The antibody Fv in this run covers a surface of a DUF3489 domain-containing protein that has two parts. One is helical, with small hydrophobic side chains beside a lysine. The other is made of strands, where prolines sit among positively charged residues.

Target: MPPRNPTQDELLALLDKLPCGGTAQELVTGLACSGTKLKQLLVPLIVAGEVFSEPIRHPATGKPTNVFKRKRND

Starting Fv: VH: EVQLVQSGAEVKKPGASVKVSCKASGYNVLNYDLSWVRQAPGQRLEWMGYIDWADGTTKYNEKFTGRVTITRDTSASTAYMELSSLRSEDTAVYYCARSNNYDYLLYRGSFEYWGQGTLVTVSS VL: DIQMTQSPSSLSASVGDRVTITCRASQDISNDLNWYQQKPGKAPKLLLYYAKYLESGVPSRFSGSGSGTDYTLTISSLQPEDFATYFCQQDDNNTATFGGGTKVEIK

Predicted starting complex, target first:
Amino acid sequence: MPPRNPTQDELLALLDKLPCGGTAQELVTGLACSGTKLKQLLVPLIVAGEVFSEPIRHPATGKPTNVFKRKRND
Amino acid sequence: EVQLVQSGAEVKKPGASVKVSCKASGYNVLNYDLSWVRQAPGQRLEWMGYIDWADGTTKYNEKFTGRVTITRDTSASTAYMELSSLRSEDTAVYYCARSNNYDYLLYRGSFEYWGQGTLVTVSS
Amino acid sequence: DIQMTQSPSSLSASVGDRVTITCRASQDISNDLNWYQQKPGKAPKLLLYYAKYLESGVPSRFSGSGSGTDYTLTISSLQPEDFATYFCQQDDNNTATFGGGTKVEIK
Repeated sequence: MPPRNPTQDELLALLDKLPCGGTAQELVTGLACSGTKLKQLLVPLIVAGEVFSEPIRHPATGKPTNVFKRKRND
Repeated sequence: EVQLVQSGAEVKKPGASVKVSCKASGYNVLNYDLSWVRQAPGQRLEWMGYIDWADGTTKYNEKFTGRVTITRDTSASTAYMELSSLRSEDTAVYYCARSNNYDYLLYRGSFEYWGQGTLVTVSS
Repeated sequence: DIQMTQSPSSLSASVGDRVTITCRASQDISNDLNWYQQKPGKAPKLLLYYAKYLESGVPSRFSGSGSGTDYTLTISSLQPEDFATYFCQQDDNNTATFGGGTKVEIK
């Protein structure tokens, strides 16, 4: 399958479905894109304060990783 | 606040070993890897390796494989770097530094927090 | 292994000058590049990450640009506290590779 070229809006829509956030692996799987493409979409959103990251121990591997969450305006 | 506090300066003879400690505070060490980086006088920074606090997994720069051992005591929030078979070329300031992100896809190697440095002098 | 080449190795400048430092990677690194400032006897301080984004607390006179193999750090108006050595660093899963540094000296 050729890689998709998802947009920032598609990434934000995916994060809206993930109230506990998503790991980088979960996001590349959900967007069907490369890790490089995910980084290109995520970094500007994190800098803008629309997405934030939270360190966790990955439930399956036990290794440290990040979950990415969309900022909520409640 | 995040702090990395290292052990004091050391003077060693060629052929000896040195063990530098780095005590971490102000964050959960289990969520970030810790790296060791050195700088010889007037030279560039040189990454030596990292350790995962939880299971002790390490990765070393091939230049130092066989001479460097990185360990940790998670209950004391203290990591150690031991360099063996010292040569005069190993004279340097040794730093511990926290990797900002542990994620094979994102932000693996930026170092926002550094220890104060430990001068190791190797001379006859 | 990726090699990082910085230029110039040193430069002399006055307060208020625009300073440009370049860093070249031996292969495409897709903006996985960080910039550090280091003063004598001190640990490096992270300035920029992912080629162009400012670390928290870093003044806006610092900026980064570039893509592929060629990256640039710019100081738009040099201040007295900016006389230091600047390093680029390639950000890799397996290793971190630092440039040779650029010493910015008072003219």

The prefixes H: and L: mark the binder's heavy and light chains, each numbered sequentially, and residues without a prefix belong to the target. Every structure here, and every gain, loss or tie, is a computed estimate rather than a measurement. Each mutant is compared with the baseline, the best design so far.

## Mutant 1: L:Y50H

L:Y50H ranks lower than the starting design. The tyrosine, in CDR-L2, rests against K39 and V43 on the helical side. Histidine offers a smaller, more polar ring that may cover them less well, but the mutant has no reliable pose to check this against.

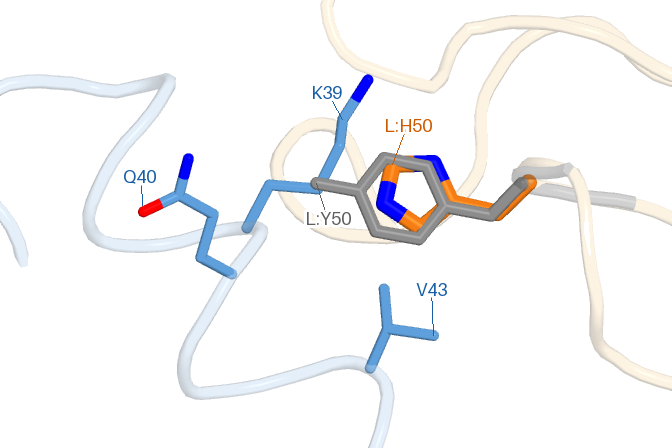
L:Y50H overlaid on the baseline pose near K39, Q40 and V43, with the old side chain gray, the new one orange and target residues blue. Throughout, dashed lines are the polar contacts of just the one model drawn; the text counts only contacts that most of the models share.

## Mutant 2: L:Y50K

The predicted effect of L:Y50K is negative. Lysine gives up the ring and would bring a positive charge close to K39. Repulsion is plausible, though the pose is again too uncertain to read.

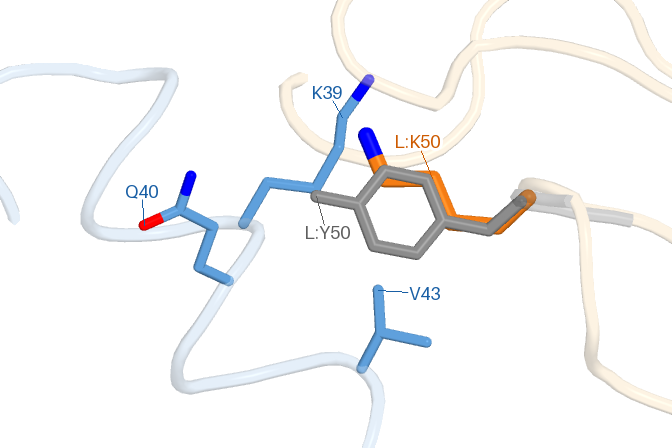
L:Y50K overlaid on the baseline pose, with K39, Q40 and V43.

## Mutant 3: H:N31Y/H:L106R/L:Y50W

H:N31Y/H:L106R/L:Y50W underperforms in silico. The original residues touch P55 (H:N31), K39 and F68 (H:L106), and K39 and V43 (L:Y50). All three replacements are bulkier, and the arginine adds positive charge near K39. With no dependable pose and three changes at once, the cause stays open.

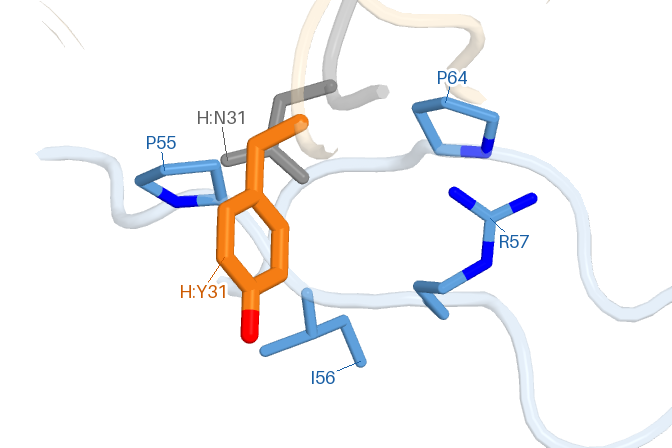
H:N31Y beside P55, I56, R57 and P64.

## Mutant 4: H:D33Y/H:Y102L

H:D33Y/H:Y102L ranks higher and becomes the baseline. In CDR-H1, the aspartate only grazes P64, whereas the new tyrosine lies against it. Meanwhile position H:102, in CDR-H3, gives up its own contact with P64, and H:L106 loses its packing against K39. Aromatic rings pair well with proline, so P64 may be better served from the new direction, but neither change is tested alone.

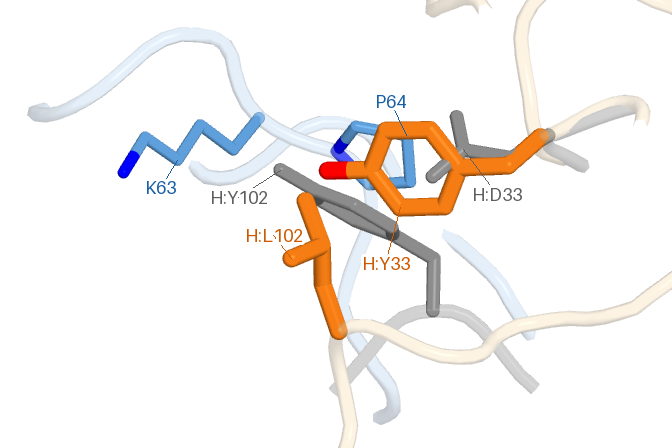
H:D33Y and H:Y102L near K63 and P64, with the old binder overlaid on the new pose.

## Mutant 5: H:D103I/L:Y49F/L:Y53H

H:D103I/L:Y49F/L:Y53H ranks about level with the baseline and is not kept. The pose shifts, and H:103 trades faint contact with T65 and N66 for faint contact with K39. The framework residue L:F49 sits more firmly on V47 than the tyrosine does, while L:H53 retains V43 and V47. Gains and losses could be canceling.

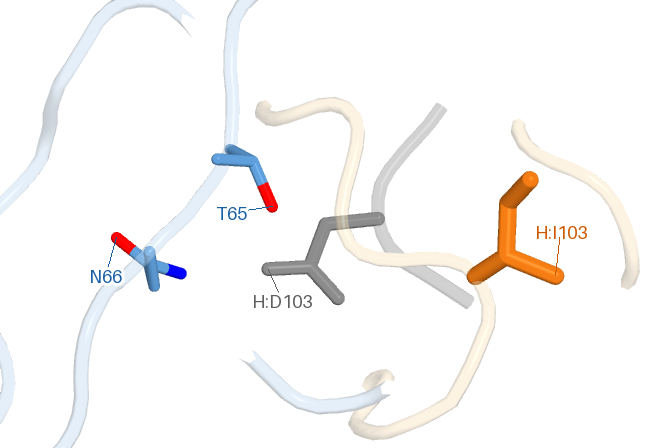
H:D103I with T65 and N66.

## Mutant 6: H:N31L

H:N31L is computed to be favorable and is carried forward. Asparagine and leucine both touch P55 and I56, so this CDR-H1 position gains no new partner. The likely benefit is a better chemical match, with a hydrocarbon side chain replacing a polar amide against two nonpolar residues.

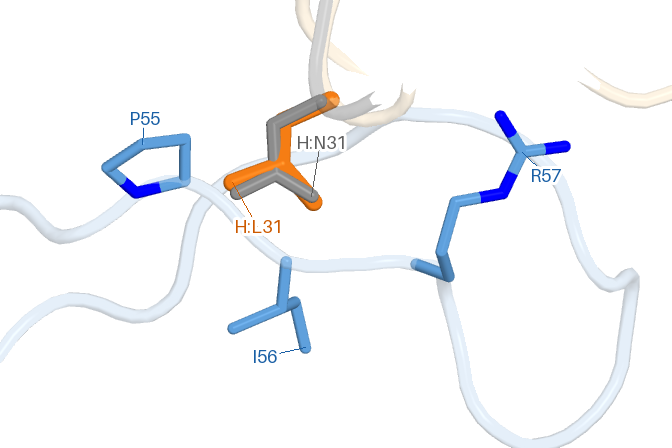
H:N31L next to P55, I56 and R57.

## Mutant 7: H:A54G

H:A54G outperforms the baseline in silico and takes its place. This CDR-H2 position only brushes R57, before and after, so the contacts do not explain the gain. Glycine may let the loop adopt a more comfortable backbone shape.

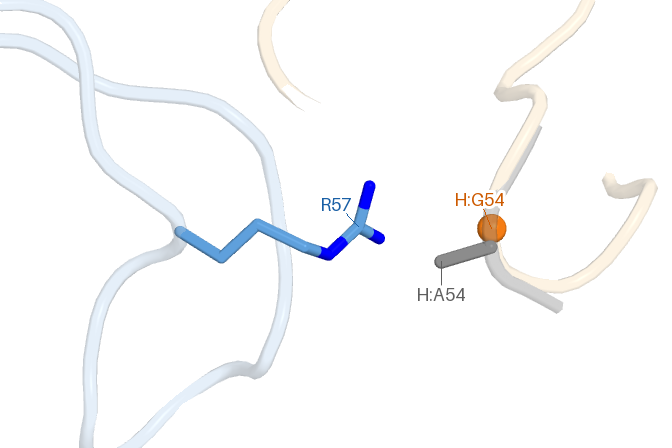
H:A54G beside R57.

## Mutant 8: H:G54R

The predicted effect of H:G54R is negative. Unlike glycine, arginine presses against R57, putting two positive charges together. Hydrogen bonds from H:T57 to K63 and from the H:L106 backbone to K39 also disappear. The added contact probably costs more in repulsion than it returns.

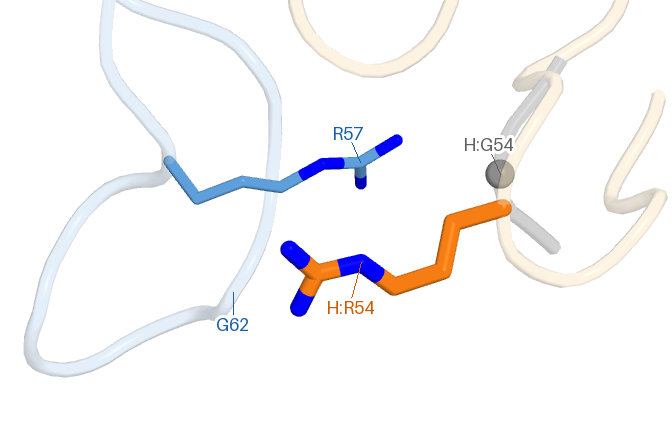
H:G54R with R57 and G62.

## Mutant 9: H:Y104I

H:Y104I is computed to be neutral, so the tyrosine stays. Its hydrogen bond from CDR-H3 to Q25 is lost, and isoleucine finds no lasting partner, while L:Y53 picks up P44. The Q25 bond appears dispensable, or at least easily offset.

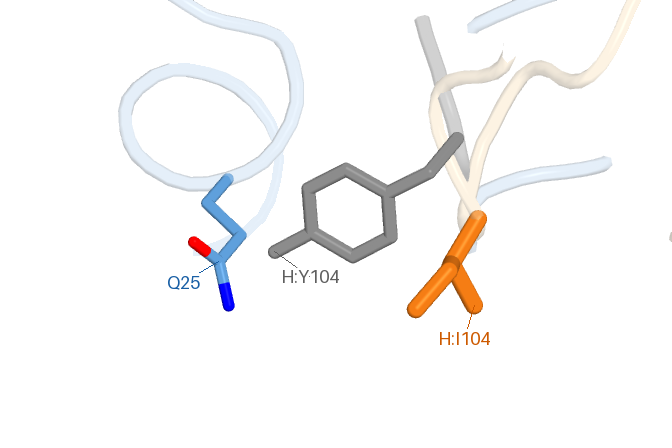
H:Y104I near Q25.

## Mutant 10: H:N101D

H:N101D ranks lower. The CDR-H3 asparagine lightly touches P64, T65 and N66, and aspartate keeps only a faint contact with N66. Such light contacts explain little, though exchanging a hydrogen-bond donor for a charge may be costly beside these uncharged residues.

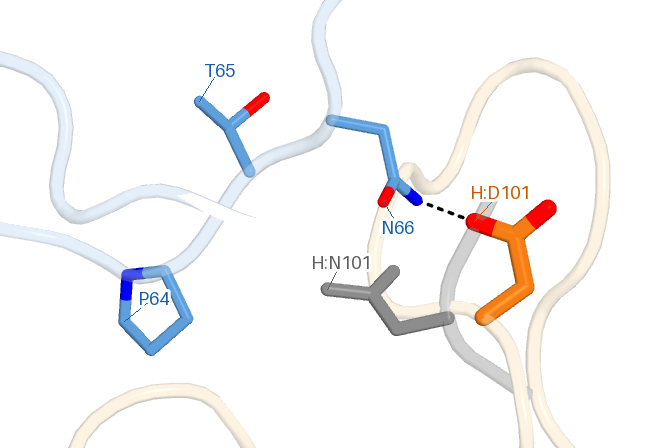
H:N101D alongside P64, T65 and N66.

## Mutant 11: L:Y53M

L:Y53M is computed to be strongly unfavorable. Methionine still reaches V43 and V47, the tyrosine's partners, yet the hydrogen bonds from H:Y104 to Q25 and from the H:L106 backbone to K39 vanish. Hydrophobicity alone seems insufficient at this CDR-L2 position, where a rigid, flat ring may help seat the whole Fv.

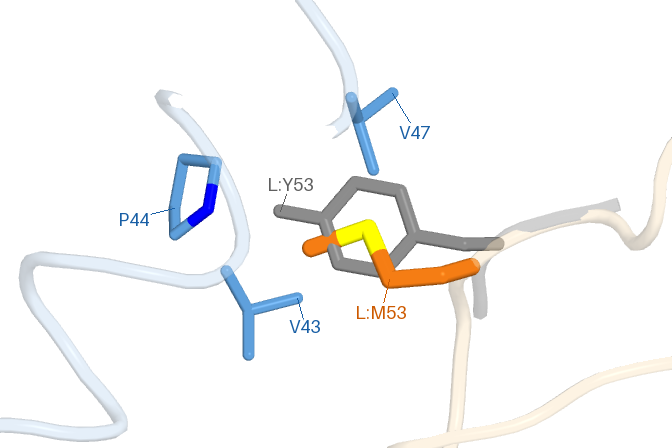
L:Y53M over V43, P44 and V47.

## Mutant 12: H:L30I/H:L31N/H:G54A

H:L30I/H:L31N/H:G54A ranks far lower. Local contacts look unchanged: H:30 keeps its backbone hydrogen bond to R57, H:31 touches P55 and I56, and H:54 grazes R57. Elsewhere, hydrogen bonds to K63, Q25 and K39 are lost. Two of these changes undo the gains of mutants 6 and 7, which fits the drop, but the isoleucine's share is unknown.

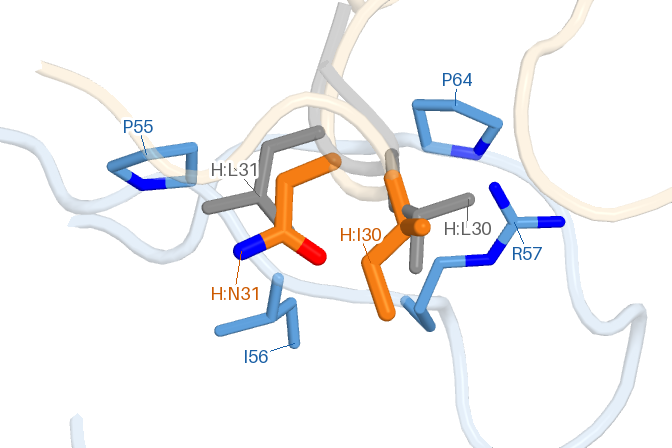
H:L30I and H:L31N with P55, I56, R57 and P64.

## Mutant 13: L:S30T

L:S30T leaves the ranking essentially unchanged and is set aside. Threonine's extra methyl group turns a glancing CDR-L1 contact with T36 into real packing. However, H:Y104 lets go of Q25 and L:Y49 of V47, perhaps offsetting it.

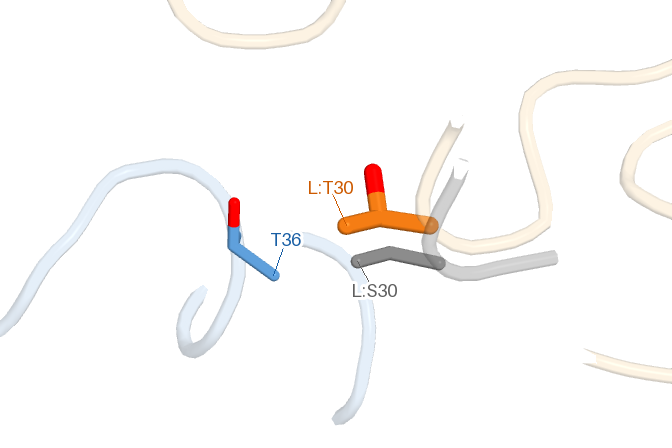
L:S30T beside T36.

## Mutant 14: H:L105V

The predicted effect of H:L105V is neutral, and leucine remains. The shorter valine no longer reaches A24 and Q25, and CDR-H3 loses hydrogen bonds to T65, Q25 and K39, while H:L102 gains a contact with I46. This loop seems able to trade contacts at little cost.

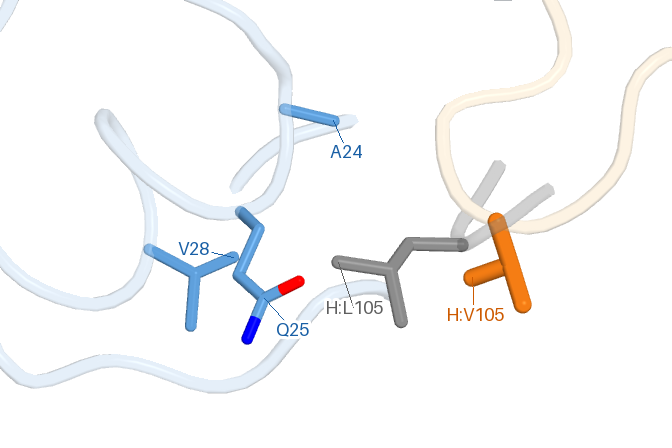
H:L105V near A24, Q25 and V28.

## Mutant 15: H:Y107E/L:D32W

H:Y107E/L:D32W underperforms badly in silico. In CDR-L1, tryptophan lies against K39 but cannot replace the aspartate's salt bridge to it. H:Y107 only skims K39, and glutamate makes no stable contact. The pose moves, shedding hydrogen bonds to K63, T65 and Q25. The lost salt bridge is a natural suspect, although the two changes are not separated.

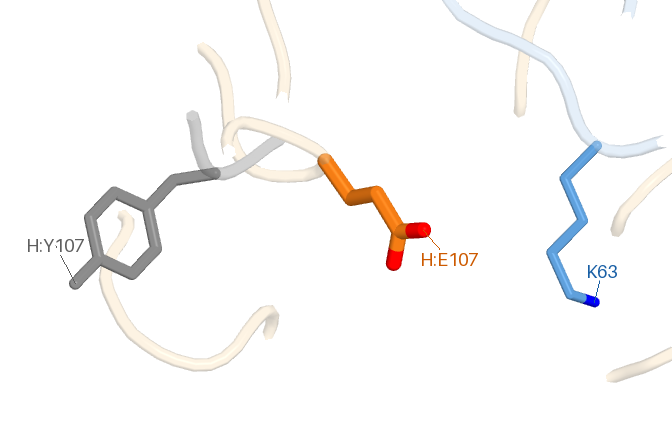
H:Y107E with K63, the old binder overlaid on the new pose.

## Mutant 16: L:Y53N

L:Y53N ranks far below the baseline. The small, polar asparagine holds on to V47 but loses V43, while L:Y49 slips off V47 and H:Y104 loses Q25. Together with the methionine result and histidine's tolerance in mutant 5, this suggests that the valines favor an aromatic ring.

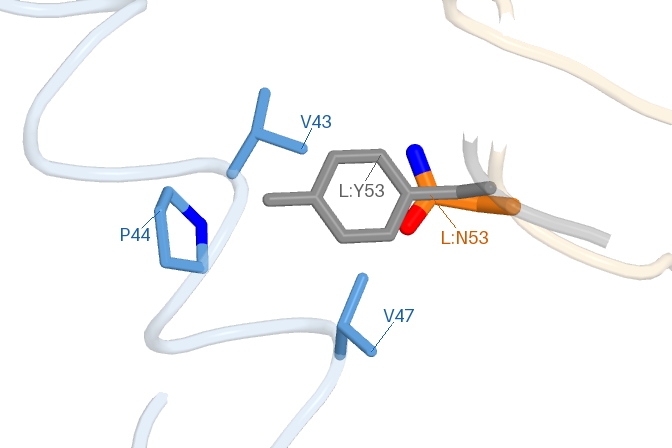
L:Y53N over V43, P44 and V47.

## Mutant 17: H:T57D/H:E112A/L:D92R

H:T57D/H:E112A/L:D92R is computed to be favorable and becomes the baseline. In CDR-H2, H:D57 converts threonine's hydrogen bond with K63 into a salt bridge. In CDR-L3, the long L:R92 forms a hydrogen bond to T36 where aspartate has no lasting contact. H:112 has no regular target partner in either form. L:Y53 also gains P44, and the H:L106 backbone bond to K39 goes. Both new polar contacts are plausible contributors, but the credit cannot be divided.

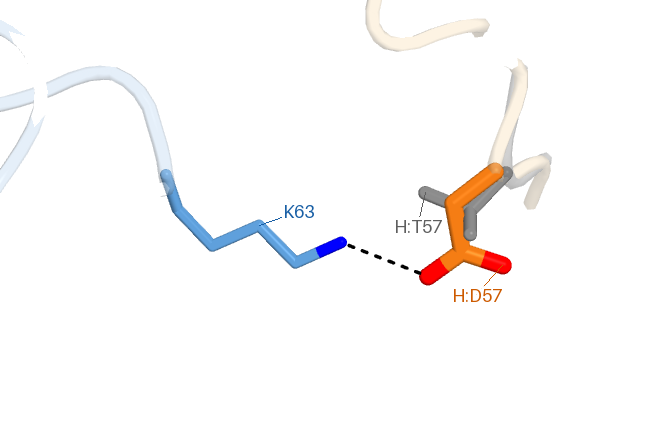
H:T57D beside K63.

## The resulting design

The best design is mutant 17, which carries H:N31L/H:D33Y/H:A54G/H:T57D/H:Y102L/H:E112A/L:D92R. It ranks far higher than the start and has a confidently predicted interface, though whether it really binds is unknown.

Final Fv: VH: EVQLVQSGAEVKKPGASVKVSCKASGYNVLLYYLSWVRQAPGQRLEWMGYIDWGDGDTKYNEKFTGRVTITRDTSASTAYMELSSLRSEDTAVYYCARSNNLDYLLYRGSFAYWGQGTLVTVSS VL: DIQMTQSPSSLSASVGDRVTITCRASQDISNDLNWYQQKPGKAPKLLLYYAKYLESGVPSRFSGSGSGTDYTLTISSLQPEDFATYFCQQDRNNTATFGGGTKVEIK

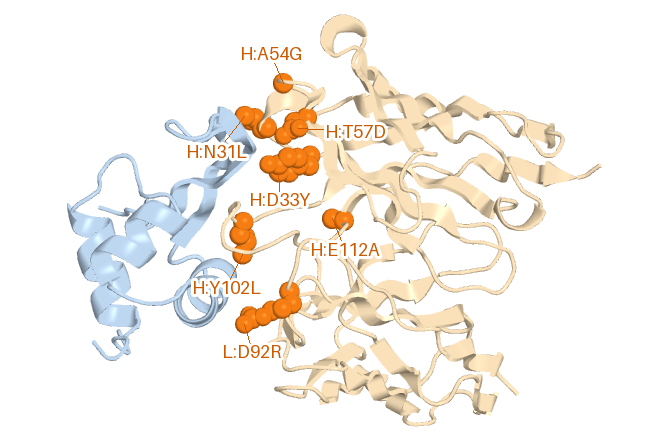
The final complex, with the target pale blue, the binder pale orange and side chains that differ from the start as orange spheres.

## What this target wants

On the strands, the predictions favor acids around the positive charges and nonpolar cover for the prolines. H:D52 pairs with R57 and K63, H:D55 and H:D57 also meet K63, and the H:L30 backbone bonds to R57. Leucine at H:31 suits P55 and I56, while H:Y32 and H:Y33 cover P55 and P64. Glycine is the preferred residue of those tried at H:54, and asparagine beats aspartate at H:101.

On the helices, they favor keeping the tyrosines at L:50 and L:53, over K39, V43, P44 and V47. K39 forms salt bridges with L:D32 and L:D91, and L:R92 reaches T36. H:104 and H:105 are more forgiving, each accepting a smaller hydrophobic residue.

The predictions disfavor placing a positive charge beside R57 or K39, replacing L:Y50, losing the ring at L:53 and, less certainly, giving up L:D32. Overall, they reward side chains that match the chemistry of the surface more reliably than ones that simply touch more of it.